A nanobody against a Sphingobacteriaceae sensor of ECF-type sigma factor

A tryptophan stands out on a largely helical, arginine-rich surface of the target, the sensor of ECF-type sigma factor from Sphingobacteriaceae. The binder is a nanobody, numbered sequentially along its chain rather than by an antibody scheme. All structures and effects on binding described here are computed, and none is measured in a laboratory.

Target sequence: MKKWIFSTLLYLSVFVTVPAAAQHENKHIDAVKIEFLTKKLDLSPEEAQKFWPVYHNYQREMISIFKERRRARQLQKEANTPPDELKFETRILETKKRYRKEFQDVLPAQKADLVFPAEREFREWLINQLRERRQHP

Starting nanobody: QVQLVESGGGLVRTGGSLRLSCAASGSTSDIFAFKWYRQAPGLQREWIATILDDDSIGYASSVEGRFTGSRENEETVYLYLNNLEPEDTAVYYCEVFLARTFKTYWGQGTQVTVSS

Co-folded model of the target and the binder:
């Protein structure tokens, strides 16, 4: 059956109104995610102003890791060698641990602790939408 | 509006390999998933693989271990077909799912023919 849907490490790009940050170039699902997370974390306007620049930096680092992993997988596939998946899983986890602390610097602890669970909920919601949009000719 | 172009199909012998590609263009910034399907003559379209925006991949049991999906970038994915059998003969289609609109778009397909 479809048992692979939930084995995903999730990462989505998000974008922000902060003027000091340059415009984001690798946007994917920004508006829907921003609305979802703002509501789920119950962000006040002041909290949102501090949170989104940090979240943007986190997303940028995650996108960079995914791009590097994608390139490594392609090279290893062409060389017919097993990919080094543990290296990238370790980097992903270490990045999330670092940003957990940074979220705690800009949000109350209860809200900061919900960032990654809320991301997971958003991703699961999108996966369910993908399954409901399953089409046949 | 998203346009998809599949390519890389062709005629191969049993046991052969091909790489299919799907290139998206247009308003591609919110693609959440690329999906691969195939349709053999007289049969219903069969789901093959889904590639999500974090590069995680799911496969149908009929192709797991033989087919491998990968993502080149935000707009292009591949499907590597290995150890091909005559039963894999089909038109292979790419579909994208957009997170913002929940709309899907399909390509025109690429023919894969596996000879005995």
């Amino acid at each position: 059956m479809k048992k692979w849907i939930f084995s995903t490490l999730l990462y989505l790009s998000v974008f922000v109104t902060v003027p000091a940050a340059a415009q984001h170039e690798n946007k994917h699902i920004d508006a829907v995610k921003i609305e979802f997370l703002t509501k789920k974390l119950d962000l006040s306007p002041e909290e949102a102003q501090k949170f989104w620049p940090v979240y943007h930096n986190y997303q940028r680092e995650m996108i960079s890791i995914f791009k590097e992993r994608r390139r490594a997988r392609q090279l290893q596939k062409e060389a017919n060698t097993p990919p080094d998946e543990l290296k990238f899983e370790t980097r992903i986890l270490e990045t999330k641990k670092r940003y957990r602390k940074e979220f705690q610097d800009v949000l109350p602890a209860q809200k900061a602790d919900l960032v990654f669970p809320a991301e997971r909920e958003f991703r699961e919601w999108l996966i369910n939408q993908l399954r409901e949009r399953r089409q046949h000719p | 509006q998203v346009q998809l172009v599949e390519s890389g199909g062709g005629l191969v012998r049993t046991g052969g390999s091909l790489r299919l590609s799907c290139a998206a263009s247009g308003s591609t910034s919110d693609i959440f998933a690329f999906k691969w399907y195939r349709q053999a003559p007289g049969l219903q379209r069969e789901w093959i693989a889904t590639i999500l925006d974090d590069d995680s991949i799911g496969y149908a049991s009929s192709v797991e271990g033989r087919f491998t999906g990968s993502r080149e970038n935000e707009e292009t994915v591949y499907l590597y077909l290995n150890n091909l059998e005559p039963e894999d003969t089909a038109v292979y289609y790419c579909e994208v799912f957009l997170a913002r609109t929940f709309k899907t778009y399909w390509g025109q397909g690429t023919q894969v023919t596996v000879s005995s």

Each round alters the reference, meaning the best design so far, and is judged against it.

1. On this prediction, F102M would leave binding about the same. In the binder's CDR3, F102 rests against target W125, Q129 and R133. Methionine keeps W125 and Q129, adds L126 and trades the R133 packing for a backbone hydrogen bond, while binder R100 loses target V32. Gains and losses seem to cancel, and the change is not kept.

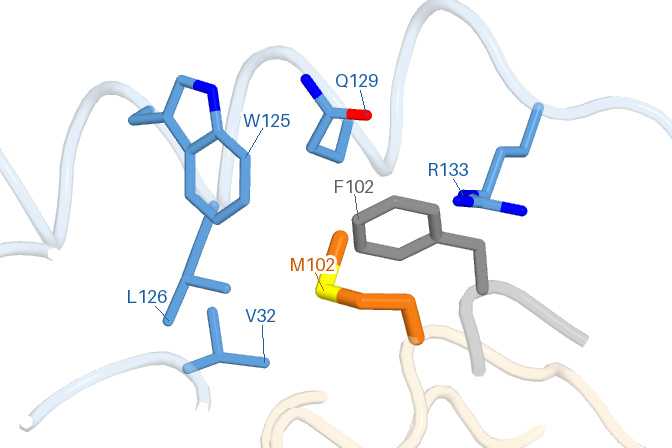
F102M beside target V32, W125, L126, Q129 and R133, with the old side chain gray, the new one orange and target residues blue. Only one of the repeated predictions is pictured each time, with dashes for its possible hydrogen bonds; the text goes by what most predictions agree on, which may be fewer bonds.

2. A99V, R100S and T104F together: a better binder, as predicted. In CDR3, V99 keeps target L126 and adds target D30, while S100 gives up the arginine's contacts with target A31 and V32 and only grazes D30. F104 lies against target L130 and R133, where threonine hardly reached R133. More nonpolar contact may explain the gain, though no single change can take the credit. All three enter the reference.

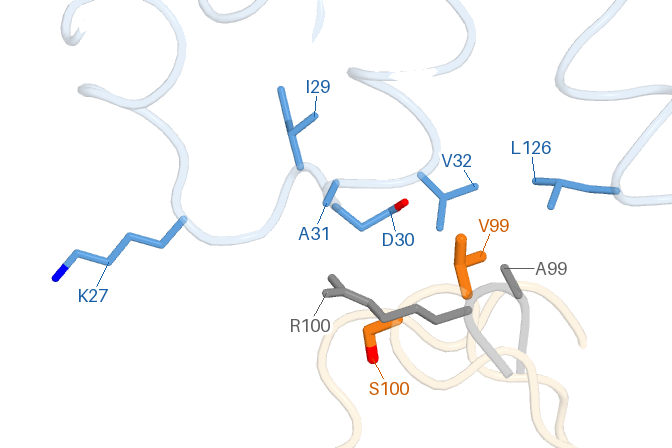
A99V and R100S with target residues including D30, A31, V32 and L126.

3. Introduced into this binder, L52W is a large predicted setback. The CDR2 leucine sits against target I127, and with tryptophan the complex cannot be placed with confidence. The indole may be too bulky for the space. L52 stays.

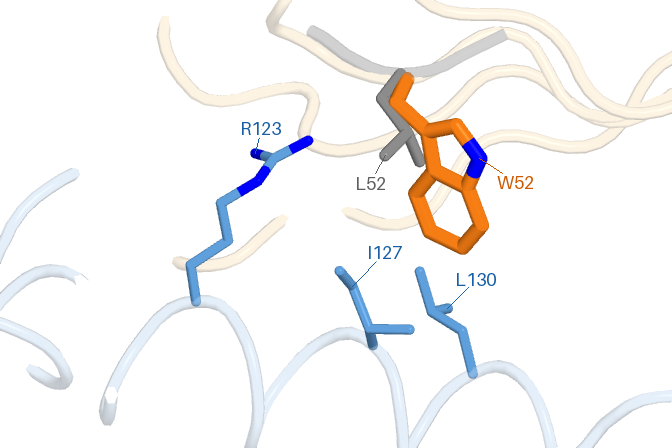
L52W with target R123, I127 and L130.

4. As modelled, L52V would make binding much weaker. Again no reliable complex emerges. Valine is shorter and branches nearer the backbone, so it may fit poorly beside target I127. With both a larger and a smaller residue faring badly, shape seems to matter here, and leucine remains.

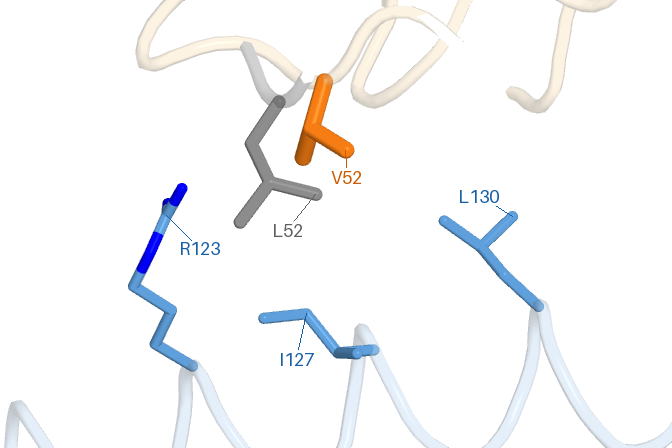
L52V beside target R123, I127 and L130.

5. D55N: a far worse binder in the prediction. D55, in CDR2, forms a salt bridge with target R70, and the variant has no trustworthy binding geometry. Asparagine is similar in size but neutral, which points to the lost charge as a likely cause. The reference stands.

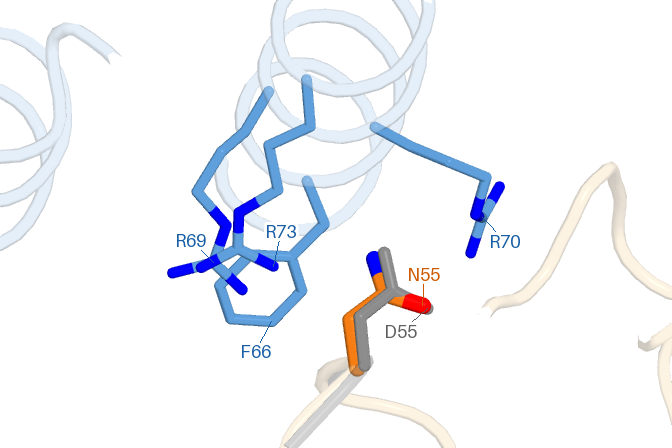
D55N laid onto the earlier design's pose, with target F66, R69, R70 and R73.

6. Introduced into CDR2, G58M is a predicted improvement for binding. Neither glycine nor methionine touches the target consistently, so local contacts do not explain it. Elsewhere, binder F102 gains contact with target V32, possibly an indirect effect. M58 joins the reference.

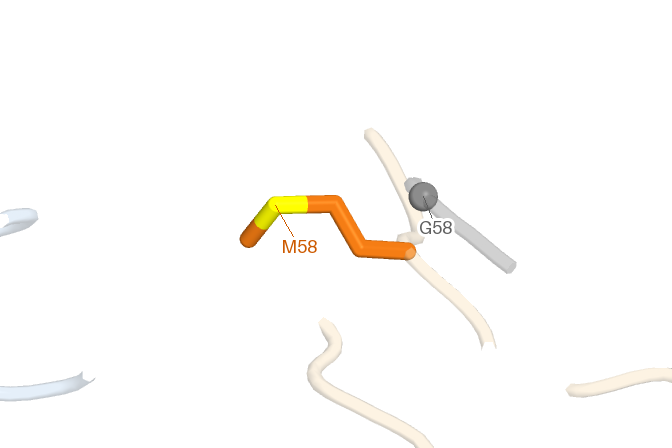
G58M, with no target residue close enough to be drawn.

7. On this prediction, F32Y, A33N and S100L would make binding much weaker. In the reference, F32 of CDR1 lies against target R123, L126, I127 and L130, binder A33 also meets L130, and S100 of CDR3 brushes target D30. The variant cannot be placed reliably. Polar groups may sit badly on this mostly nonpolar patch, but the round does not separate the changes, and none is kept.

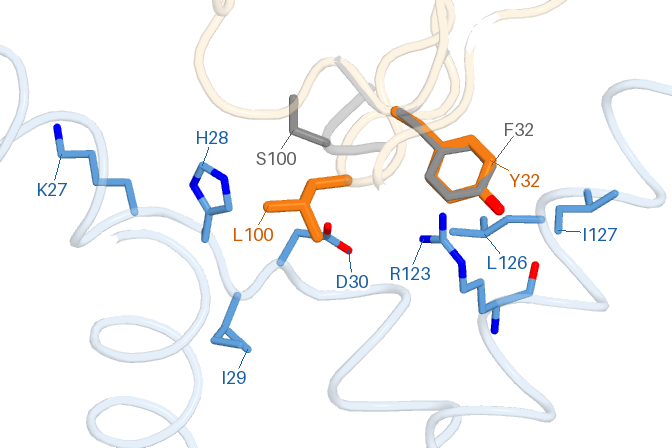
F32Y and S100L laid onto the earlier design's pose, with target residues including D30, R123, L126 and I127.

8. D55E: a much poorer binder, as computed. Glutamate keeps the charge but loses the salt bridge to target R70 and only skims target R73. Binder D54 also loses its backbone hydrogen bond to target R69, and binder E74 its salt bridge to target K67. Taken with D55N, this suggests that both length and charge matter, and aspartate stays.

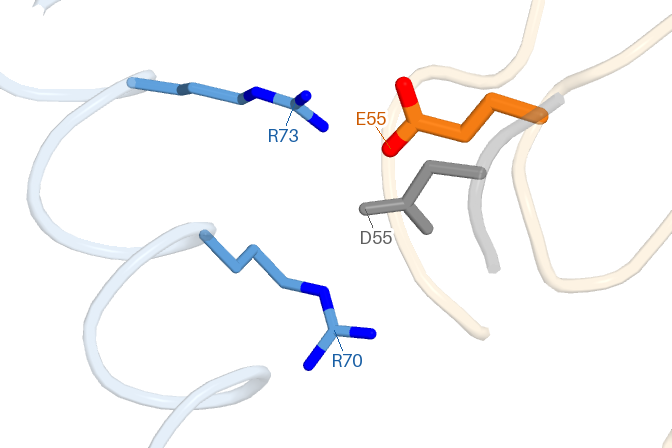
D55E with target R70 and R73.

9. Placed in CDR1, S29D is a neutral change for predicted binding. A glancing contact with target H28 gives way to an equally faint one with target K27, as might happen at an interface rim. Binder E74 loses its salt bridge to target K67 at no evident cost. The reference keeps serine.

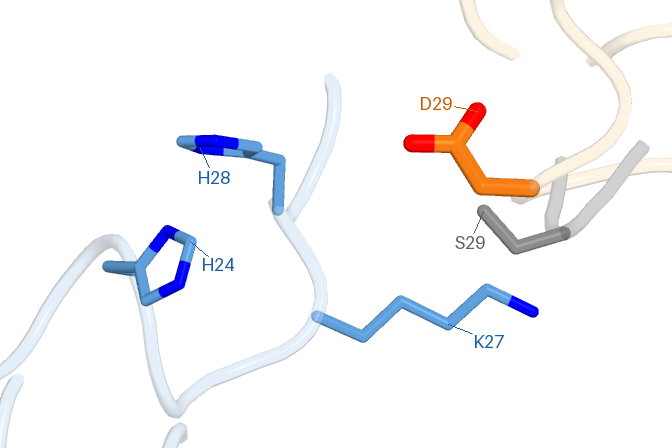
S29D with target H24, K27 and H28.

10. As modelled, S29I, A33Y and E95D would weaken binding greatly. Beforehand, binder S29 grazes target H28, binder A33 rests on target L130, and E95 of CDR3 forms a salt bridge with target R133. Afterwards the arrangement is too uncertain to read. Tyrosine could crowd L130 and aspartate could fall short of R133, but neither effect is isolated. All three changes are dropped.

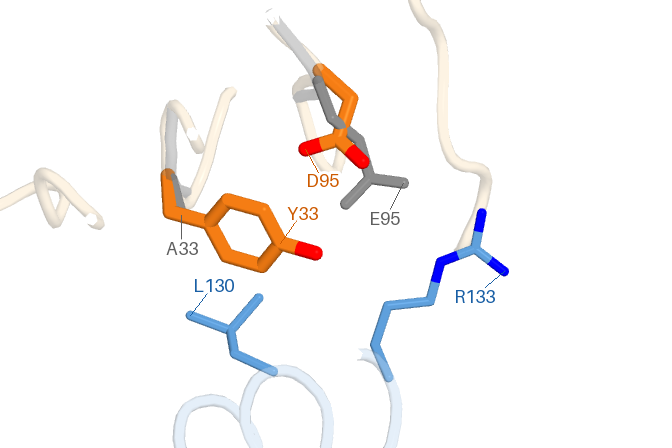
E95D and A33Y laid onto the earlier design's pose, with target L130 and R133.

11. F32Y alone: a far worse predicted binder. Adding a hydroxyl to the ring that nestles among target R123, L126, I127 and L130 leaves no dependable complex. The hydroxyl probably lacks room or a hydrogen-bond partner. This change could suffice to explain round 7, although that does not clear the other two. F32 remains.

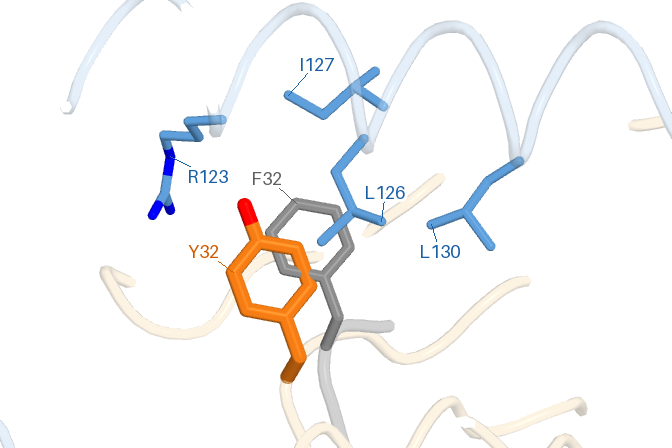
F32Y with target R123, L126, I127 and L130.

12. Introduced into CDR3, F104Y is a setback for predicted binding. Tyrosine keeps the packing against target L130 and R133 and adds a hydrogen bond to the backbone of target Q129. The contacts alone do not explain the decline, though taking the hydroxyl out of water may cost more than the bond returns. F104 is retained.

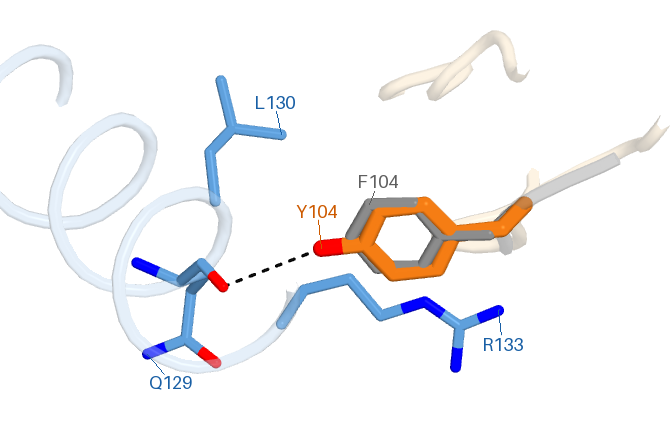
F104Y with target Q129, L130 and R133, the old binder laid onto the new pose.

13. On this prediction, D54R would make binding far weaker. D54, in CDR2, makes a salt bridge with target R123 and a backbone hydrogen bond to target R69. The variant finds no convincing placement, plausibly because a long, positive side chain is repelled by these arginines. The change is discarded.

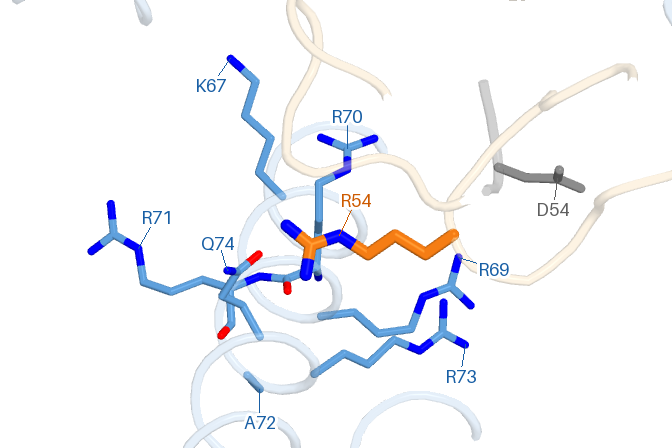
D54R laid onto the earlier design's pose, with target residues including K67, R69, R70 and R73.

14. T28V, S29F and F104T: a much worse binder, as computed. Neither new CDR1 residue holds a target contact, and T104 leaves target L130 and R133 for a faint touch on P137. Binder F97 and F102 pick up contacts with R133, but binder E95 loses its salt bridge to it and binder W47 loses target R134. Removal of the ring at 104 is a plausible cause, though it is not tested alone. The reference is unchanged.

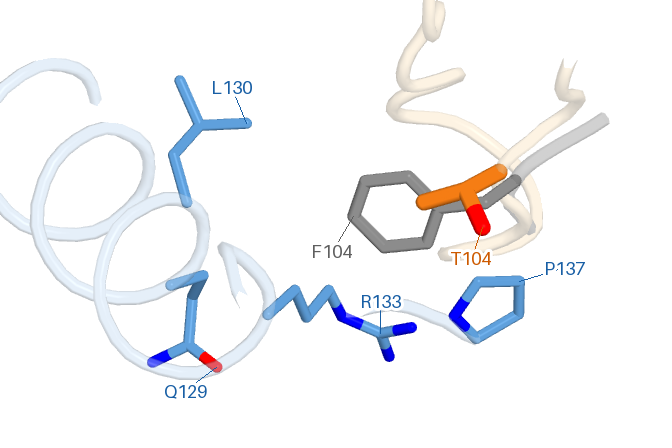
F104T with target Q129, L130, R133 and P137.

15. In this binder, S29N is predicted to be neutral for binding. Serine only brushes target H28, and asparagine makes no lasting contact. As with S29D, this CDR1 position seems to contribute little, and serine stays.

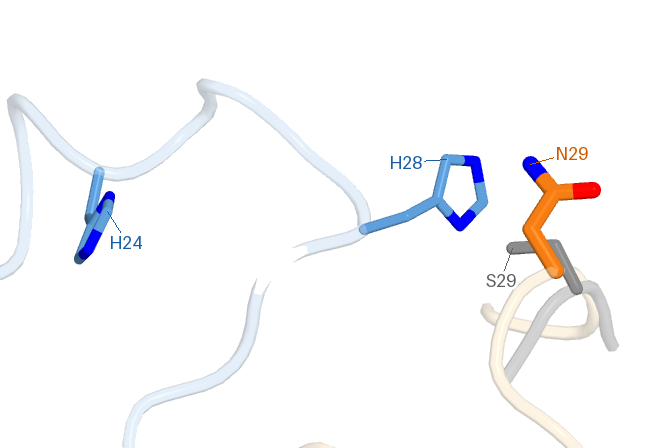
S29N with target H24 and H28.

16. As modelled, V99N would make binding much weaker. This CDR3 position keeps target L126 but loses target D30, while binder F102 gains L126. Alanine and valine are both nonpolar, and an amide probably suits the neighbouring target leucine less well than either. V99 is kept.

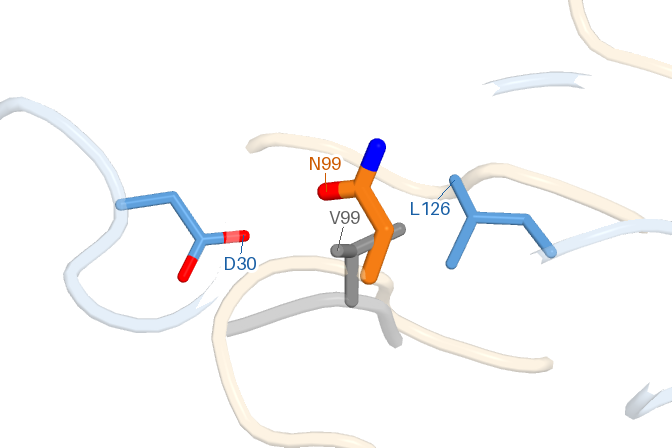
V99N with target D30 and L126, the old binder laid onto the new pose.

17. F102M, now on the current reference: a better predicted binder. Methionine keeps the phenylalanine's contacts with target V32, W125 and Q129 and adds L126, although binder L52 loses target I127. The same change is neutral in round 1. One possible reason is that F102 there has packing on target R133 to give up, whereas here binder F104 supplies it. M102 is carried forward.

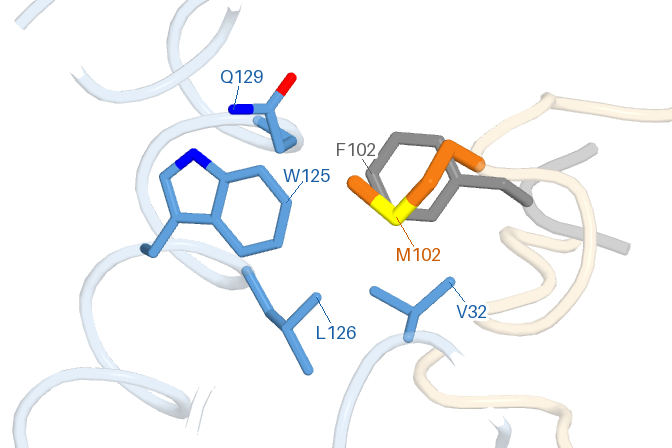
F102M with target V32, W125, L126 and Q129.

The best design overall comes from round 17 and carries G58M, A99V, R100S, F102M and T104F. It is predicted to bind far better than the starting nanobody, with moderate confidence in the modelled interface.

Final nanobody: QVQLVESGGGLVRTGGSLRLSCAASGSTSDIFAFKWYRQAPGLQREWIATILDDDSIMYASSVEGRFTGSRENEETVYLYLNNLEPEDTAVYYCEVFLVSTMKFYWGQGTQVTVSS

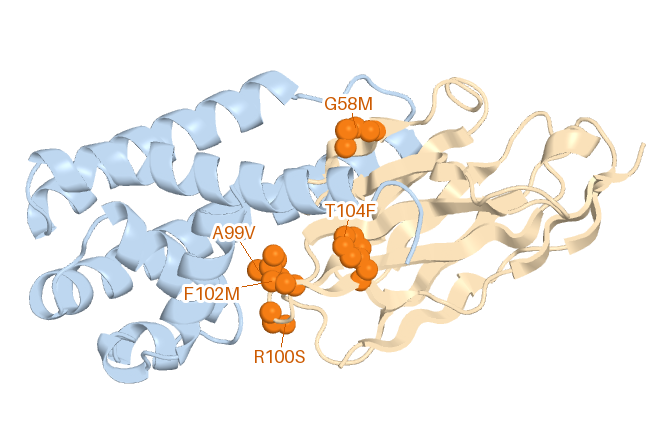
The whole final complex, with the target pale blue, the binder pale orange and side chains that differ from the start as orange spheres.

The predictions favor nonpolar cover for the target helix that bears W125, L126, I127 and L130. On the binder, that means phenylalanine at 32 and 104, valine at 99 and, in this setting, methionine at 102, with A33 and F97 also meeting target L130. Leucine is preferred at binder position 52, even though its target contact is absent from the final model. Methionine at 58 helps without a steady contact.

Around that patch, they favor acidic binder residues facing the target's positive charges: D53 and D54 toward R123, D55 toward R70, E74 toward K67 and R70, and E95 toward R133. Only D54 and D55 are tested singly. Binder position 29 accepts aspartate or asparagine without gain. The changes to avoid, on these predictions, are a hydroxyl on the ring at 32 or 104, an amide at 99, tryptophan or valine at 52, a positive charge at 54, and a neutral or longer replacement for the aspartate at 55.